The chi subunit of DNA polymerase III from Alphaproteobacteria poses a problem of mixed chemistry. The site in question spans helices and loops, with aromatic rings and a proline lying among aspartates, arginines and exposed backbone. A binder has to cover the greasy parts without stranding the polar ones. Every structure here, and every effect on binding, is computed rather than measured.

The target sequence is: MAVNFYQLATRGAEAVLPALAVKAMDAGHRIVVRAEAAQLALLDAALWRFAADSFVPHGIDTALGPERAARQPLLLSEASLPAANGADCLIQVGGDLPDDLGGLARALFLFDAEGTEVARARWRRLGEVTRVYWREGEGGRFEKAG

The starting design, a 71-residue minibinder, is: MSEDEKELEKLEKKLKKKIKKRLKDYDEEKLEKVLEKHRKKLKRVAEARDEEMLERYIPKMVKVFIEEVLR

Predicted starting complex, target first:
């Protein structure tokens, strides 16, 4: 299991999430995106507007209801893990990663300047888990920084 | 044939029908190539088995595929 820390600088999570989600989906993952309710609405809209030919099936778990939520390859949620869709890939937007990452194959933690100290503290607490730090480089793409 | 393959075939057939209805004169071989190019994306939509989501995606798919067929 690997944990990827993505430091957001000039682009918000809504600009960054769709491409990361498509890459994870293409790698065969089922995805849960965790964020606060107001952020979930923005992320939902961004996924609908992402590149015309991307076609990312998704939805907010409480809006879909349990049967439809279980079927989505990407679920937007405020809820604790495990996700209703059986996701093995977590994308955490803001806040902090859940304490227990068991059952995940992959986790991504997207944080901004306000979240940096939380992210640093969590980095130090991960123990023997593989972790990678990405920061925004020139042209807005992410570069491995540690 | 798996249930996932049946759902994909249903989606492809539905898309072809809608595209053919809008295009009276088109290259059928090119339409097949466009569908094949996007098969992975069609699979993930079909595998969600969500009719409400599908109805929202179908107009987007039709628009993209018509543009590519006429290109």

The binder meets the target with its second and third helices and the loop between them. Every change is to the binder, and each trial is compared with the parent, the best design up to that point.

The first trial is Glu47Gly, and the binder is predicted to perform like the parent. Neither the glutamate nor the glycine keeps a steady contact with the target, so the interface presumably has little to lose at this spot on helix 2.

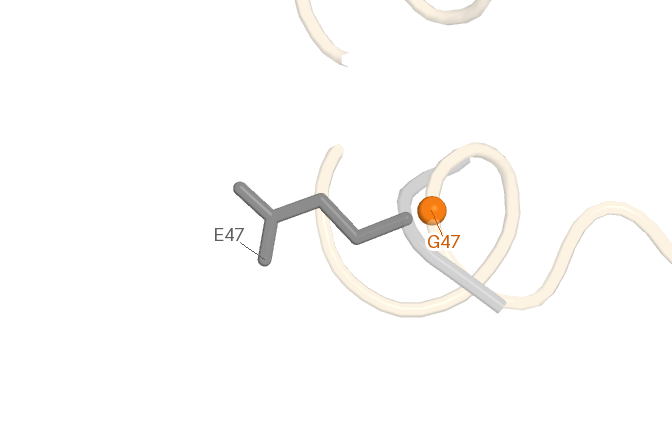
Glu47Gly, with no target residue near enough to draw; in the close-ups the old side chain is gray, the new one orange and target residues blue. Only one of the repeated predictions is pictured each time, with dashes for its possible hydrogen bonds; only those that persist from model to model count as bonds in the text.

With Ala48Phe, Met53Asp and Met61Glu together, the modelled grip on the target loosens. In the parent, Ala48 makes a backbone hydrogen bond to the target's Arg71, while the two methionines of helix 3 lie against the target's Trp48 and Phe55. The variant cannot be placed with confidence. Carboxylates are poor partners for aromatic faces, but the bulky phenylalanine could equally be responsible.

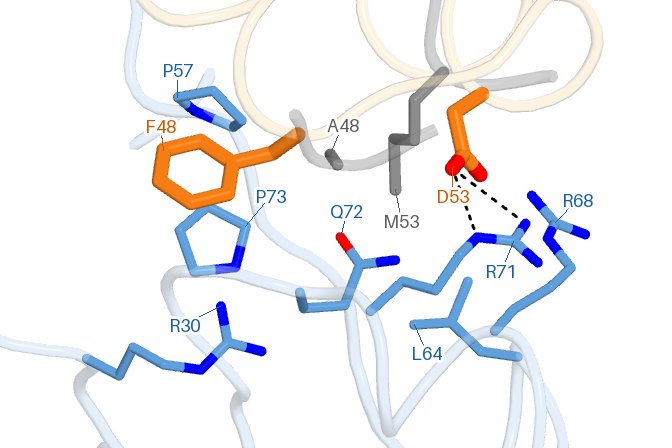
Met53Asp and Ala48Phe, with target residues including Pro57, Arg68, Arg71 and Gln72.

Per the model, combining Arg49Lys, Met53Tyr and Lys60Tyr probably impairs recognition. The original residues supply a backbone hydrogen bond to the target's Arg71, packing on its Trp48 and a hydrogen bond to that tryptophan's backbone, respectively. Again no reliable pose emerges. Two new rings may crowd the tryptophan, though the three changes cannot be separated.

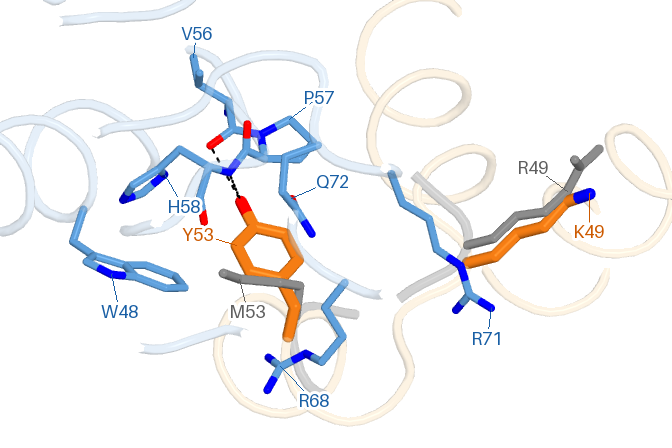
Met53Tyr and Arg49Lys, with target residues including Trp48, Pro57 and Arg71.

Glu52Ala, in helix 3, gives a binder expected to match the parent. The glutamate forms a salt bridge with the target's Arg68, which alanine only grazes. The binder's Asp50 also pairs with that arginine, which may make a second carboxylate dispensable.

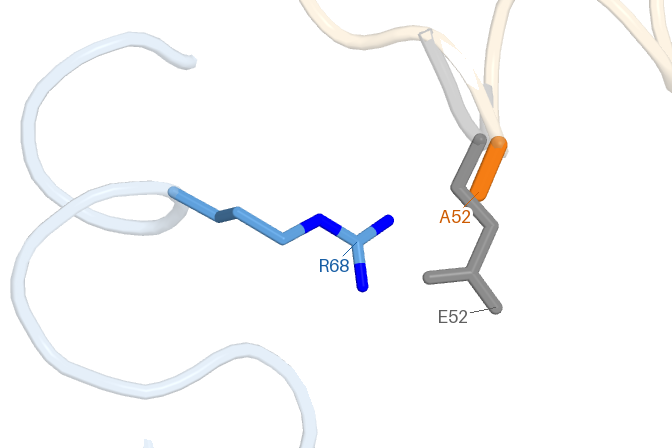
Glu52Ala beside the target's Arg68.

The predicted grip of the Lys60Leu variant neither tightens nor loosens. Lysine's hydrogen bond to the backbone of the target's Trp48 goes, and leucine just brushes the target's Ala52 and Phe55. Elsewhere, the binder's Tyr57 gains packing on the target's Ala51, while the binder's Lys41 loses its salt bridge to the target's Asp53. The starting design remains the parent.

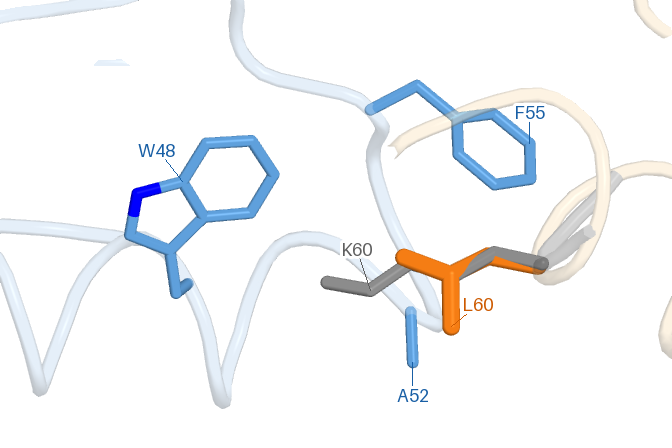
Lys60Leu with the target's Trp48, Ala52 and Phe55.

His38Tyr, in helix 2, probably enhances recognition, according to the model. Histidine hardly reaches the target's Asp53, whereas tyrosine rests against both that residue and the target's Phe55. The longer ring appears to extend the cover over this loop, enough to outweigh losing the salt bridge from the binder's Lys41. Tyr38 is carried forward.

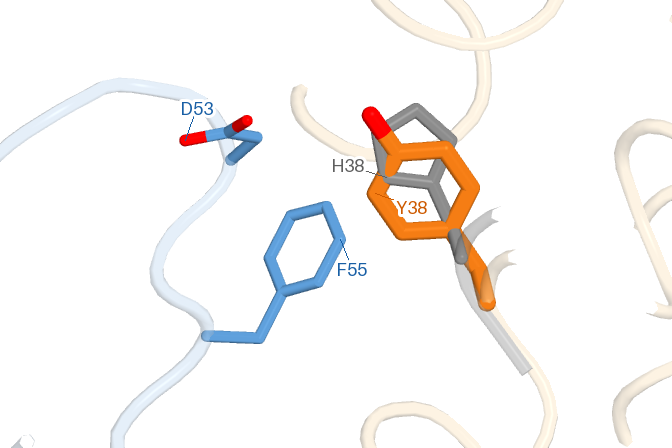
His38Tyr with the target's Asp53 and Phe55.

Next comes Tyr57Leu, and the binder is predicted to outperform the parent. This helix 3 tyrosine touches the target's Trp48, Phe55 and Val56, and hydrogen bonds to the valine's backbone. Leucine keeps only the two aromatic contacts, but its neighbours profit: the binder's Phe65, Lys41 and Glu52 now pack against the target's Phe55, Ser54 and Arg68, respectively. I infer that the smaller side chain lets the helices seat better. Leu57 joins the parent.

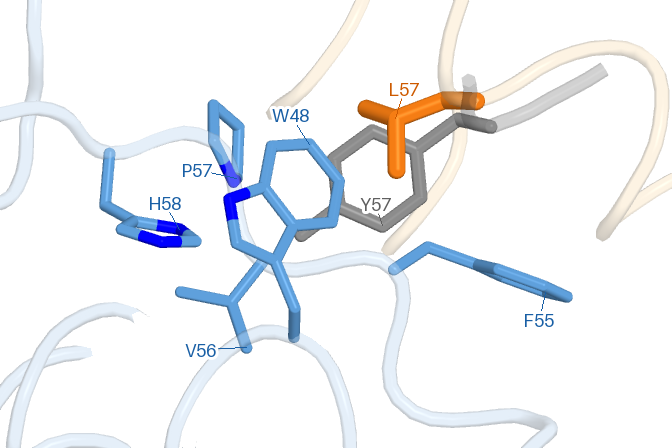
Tyr57Leu with the target's Trp48, Phe55, Val56, Pro57 and His58.

When Glu52His, Arg56Phe and Leu57Glu are made together, the computed grip loosens sharply. They replace the glutamate paired with the target's Arg68 and two residues lying on its Trp48, and the pose becomes uncertain. A charge in leucine's place between two aromatic rings is my main suspect, though it is not tested alone.

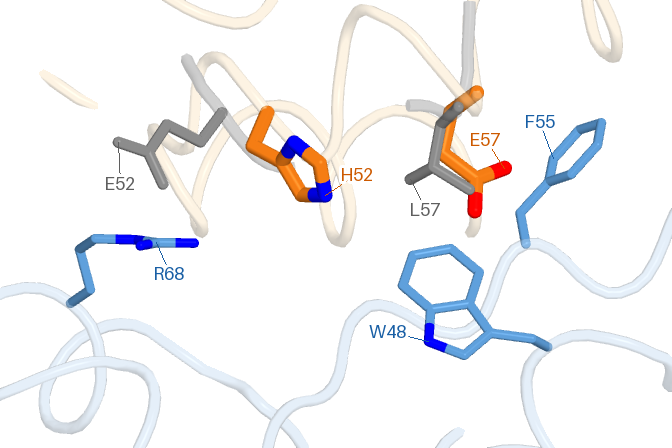
Leu57Glu and Glu52His with the target's Trp48, Phe55 and Arg68.

The model suggests that Ala48Thr severely impairs recognition. Alanine, at the end of helix 2, sits in glancing contact with the target's Pro57, Arg71 and Gln72, and with threonine there is no dependable pose. A branched side chain may be hard to accommodate in this parent, but the contacts do not establish that.

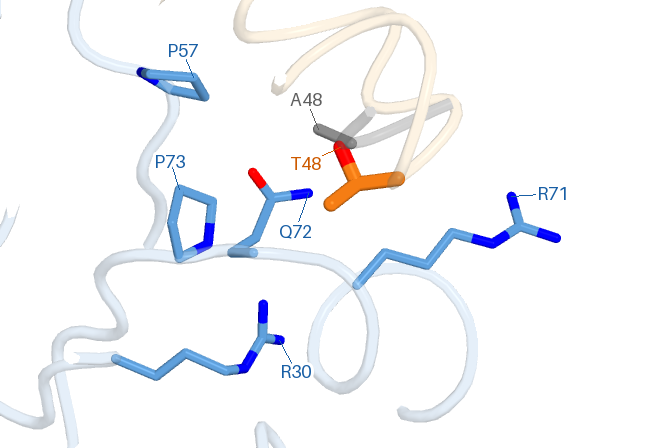
Ala48Thr, with the variant laid onto the earlier design's pose, near target residues including Pro57, Arg71 and Gln72.

With Arg49Gln in the connecting loop, the binder is expected to perform much like the parent. Arginine makes only a faint contact with the target's Arg71, and glutamine settles against it. Removing a positive charge beside another might seem helpful, but no clear benefit follows, and Arg49 stays.

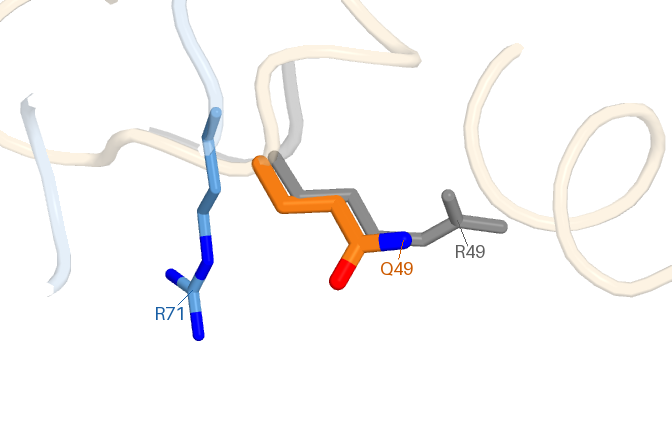
Arg49Gln beside the target's Arg71.

For the variant carrying Arg49Lys, Met61Gln and Val64Leu, the predicted grip is far looser. Lysine packs on the target's Arg71, glutamine still touches its Phe55, and leucine, like valine, meets its Asp53 and Phe55. The losses show up on helix 2, where the binder's Tyr38 gives up its hydrogen bond and packing with the target's Asp53, and Lys41 leaves the target's Ser54. A larger or more polar residue on helix 3 may disturb how both helices hold this loop.

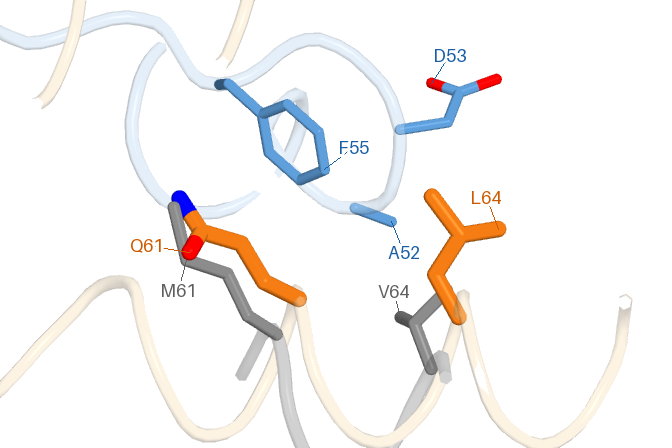
Val64Leu and Met61Gln with the target's Ala52, Asp53 and Phe55.

Per the model, Arg56Val probably improves recognition. Both residues lie against the target's Trp48, but valine offers a compact nonpolar surface with no long, charged chain to immobilize, which may be its advantage. The binder's Leu57 now reaches the target's Pro57, and its Lys40 hydrogen bonds to the backbone of the target's Asp26, although its Lys60 loses the bond to the tryptophan's backbone. Val56 is kept.

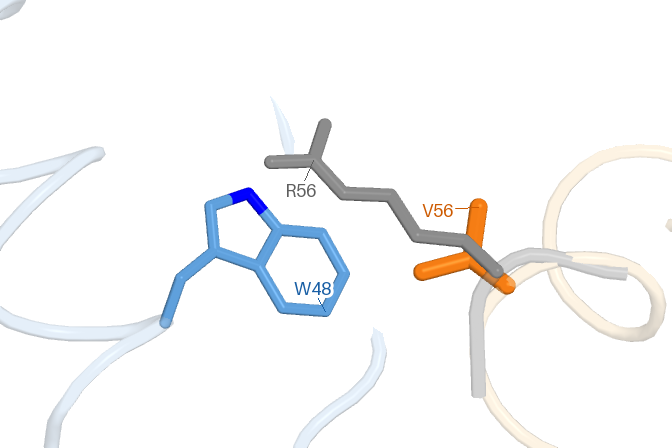
Arg56Val beside the target's Trp48.

Lys41Leu, in helix 2, yields a binder predicted to fall far short of the parent. Lysine runs along the target's Asp53, Ser54 and Phe55 and hydrogen bonds to the aspartate's backbone. Leucine is shorter and has no side-chain donor, and the model can no longer place the binder confidently. Since the salt bridge has already proved expendable, reach and the backbone bond seem to be what matter.

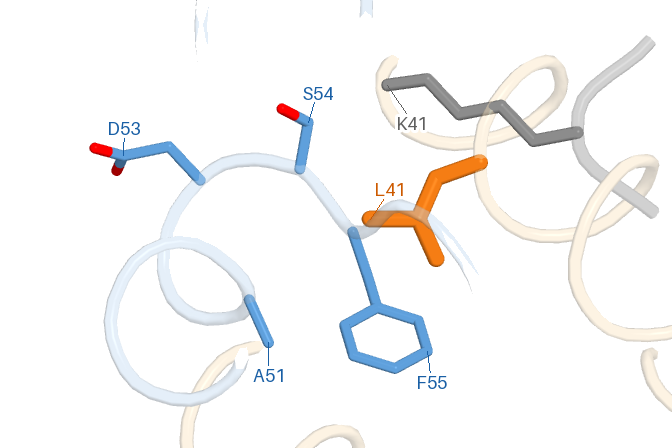
Lys41Leu with the target's Ala51, Asp53, Ser54 and Phe55.

With Ala48Thr, Val56Arg and Lys60Gln, the modelled grip weakens greatly. In the parent, the alanine skims the target's Arg71, the valine and lysine rest on its Trp48, and the lysine also meets its Phe55. The pose shifts, none of the replacements holds a steady contact, and the binder's Tyr38 and Lys40 lose their hydrogen bonds. Two of these residues have already fared less well than the ones they replace, so this says little about Gln60.

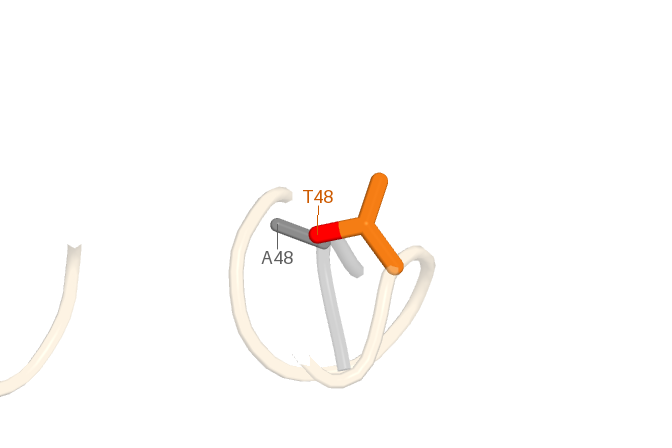
Ala48Thr, with the old binder laid onto the new pose and no target residue near enough to draw.

Lys40Arg probably leaves recognition intact, in the model's view. Lysine's hydrogen bond to the backbone of the target's Asp26 gives way to a marginal contact from arginine. That bond from helix 2 apparently contributes little, and the parent is unchanged.

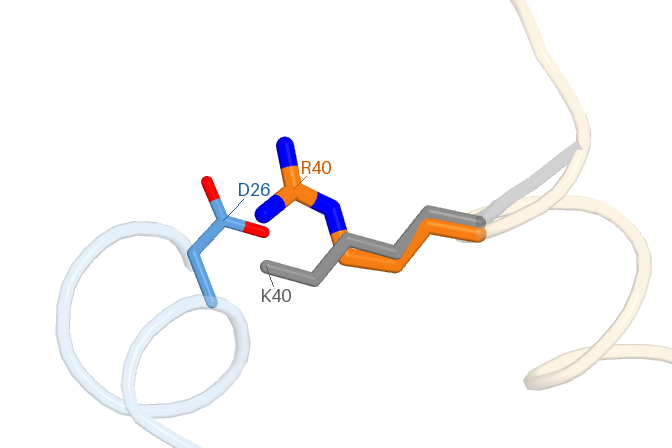
Lys40Arg beside the target's Asp26.

The next trial is Arg44Tyr, and the binder is computed to underperform the parent by a wide margin. This helix 2 arginine lies across the target's Met25, Pro57 and Pro73 and forms a salt bridge with its Asp26. Tyrosine keeps the first two contacts and hydrogen bonds to the methionine's backbone, but cannot pair charges. The binder's Lys60 and Val64 also lose packing, and a restored salt bridge from Lys41 does not compensate. Arginine seems to suit a spot that needs both a nonpolar stem and a positive tip.

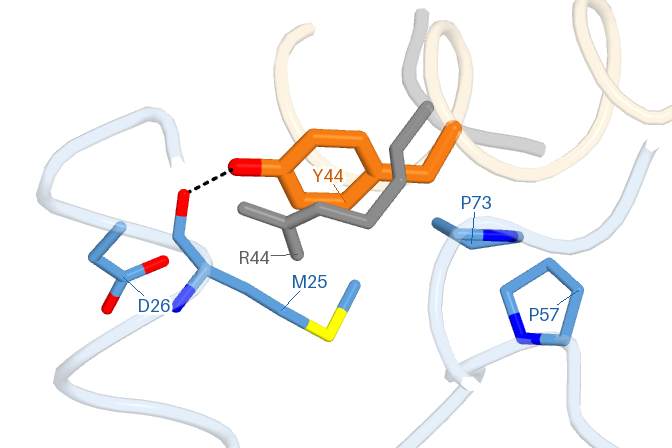
Arg44Tyr with the target's Met25, Asp26, Pro57 and Pro73.

The grip of the Ala48Trp variant is predicted to loosen markedly. Where alanine scarcely meets the target's Arg71, the indole spreads over its Pro57, His58, Gln72 and Pro73 and hydrogen bonds to the glutamine. Yet the binder's Val45 comes off the target's Pro57, its Asp50 stops packing on the target's Arg68, and Lys40 loses its hydrogen bond. The ring probably acts as a wedge, making its own contacts at its neighbours' expense.

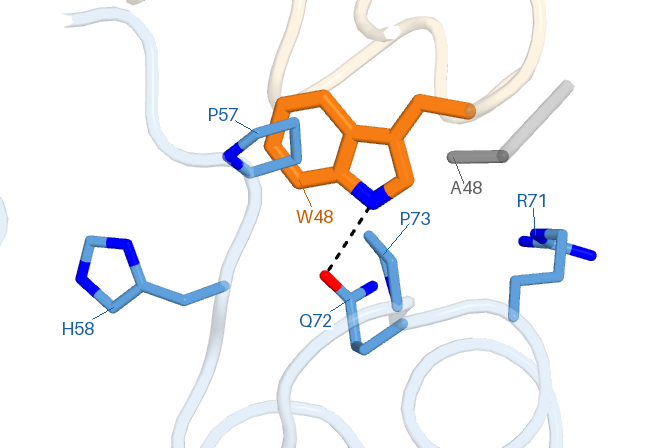
Ala48Trp with the target's Pro57, His58, Arg71, Gln72 and Pro73.

Per the model, Lys14Thr, Ala48Thr and Met53Ile together probably enhance recognition. Position 14, in helix 1, has no steady target contact before or after. Threonine at 48 now nestles against the target's Pro57 and Gln72 and makes a backbone hydrogen bond to its Arg71, while the binder's Arg49 loses its own. Methionine at 53 spans the target's Trp48, Pro57 and His58, whereas isoleucine touches only the proline. The binder's Lys60 also regains its bond to the tryptophan's backbone.

Why does Thr48 fit now? Isoleucine may leave it room, and both earlier Thr48 variants had arginine at binder position 56 where this one has valine. No single change can take the credit, and all three pass into the parent.

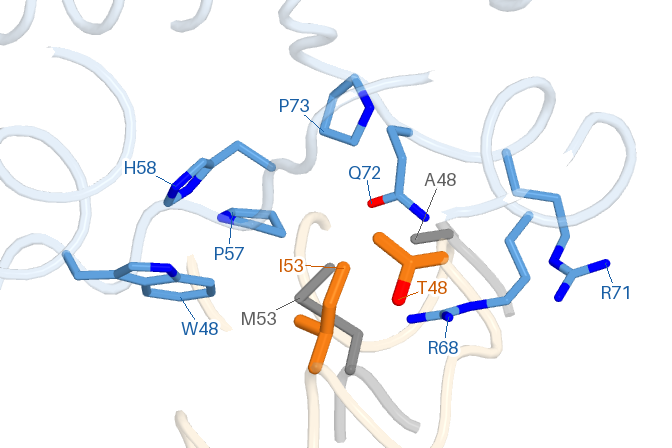
Met53Ile and Ala48Thr, with target residues including Trp48, Pro57, Arg71 and Gln72.

With Met61Gln alone, the binder is predicted to underperform the parent. Both side chains touch the target's Phe55, so the contacts themselves do not explain the drop. A polar amide is probably a poorer cover for the ring than methionine, consistent with the earlier combinations that put glutamate or glutamine here. Met61 stays.

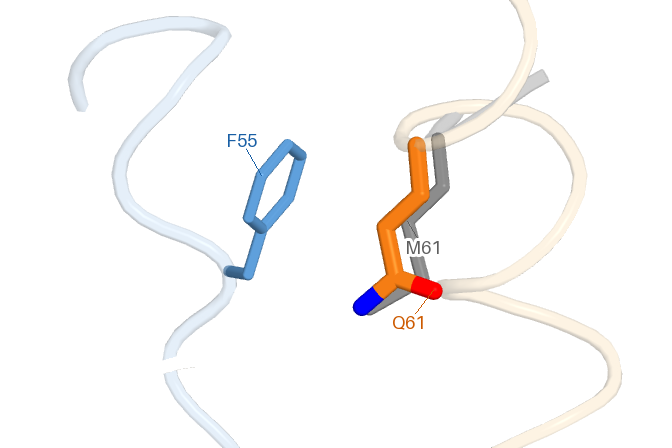
Met61Gln beside the target's Phe55.

The best design overall carries Lys14Thr, His38Tyr, Ala48Thr, Met53Ile, Arg56Val and Tyr57Leu. It is predicted to bind far better than the starting design, with a confidently modelled interface.

Its sequence is: MSEDEKELEKLEKTLKKKIKKRLKDYDEEKLEKVLEKYRKKLKRVAETRDEEILEVLIPKMVKVFIEEVLR

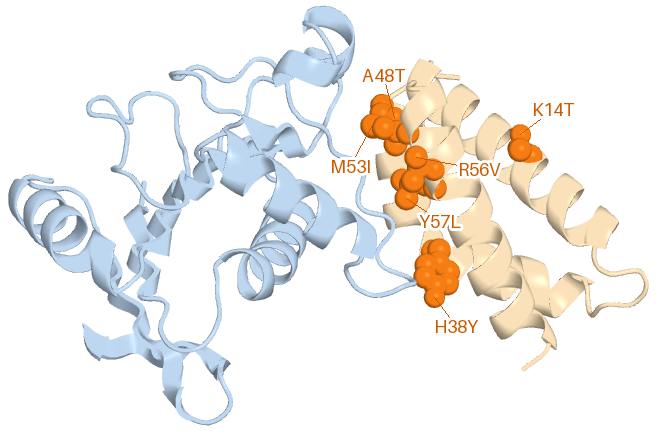
The whole final complex, with the target in pale blue, the binder in pale orange and the side chains that differ from the start as orange spheres.

What the predictions favor against this target is close, modestly sized nonpolar cover for its Trp48, Phe55 and Pro57. The binder's Val56 and Leu57 serve the tryptophan; Leu57, Met61, Val64 and Phe65 surround the phenylalanine; and Val45, Ile53 and Leu57 meet the proline. Helix 2 needs side chains that both pack and make polar contacts: Tyr38 against the target's Asp53 and Phe55, Lys41 bonding to that aspartate's backbone, and Arg44 paired with the target's Asp26. Binder position 48 favors a small residue, with threonine succeeding only alongside other changes.

The binder's positions 40, 47, 49, 52 and 60 each tolerate the single replacement tried, so not every hydrogen bond or salt bridge needs protecting. The predictions argue against bulk at 48, polar side chains at 61 and probably a charge at 57, and against giving up Lys41 or Arg44. Above all, they favor residues that let their neighbours stay seated over residues that merely add contacts of their own.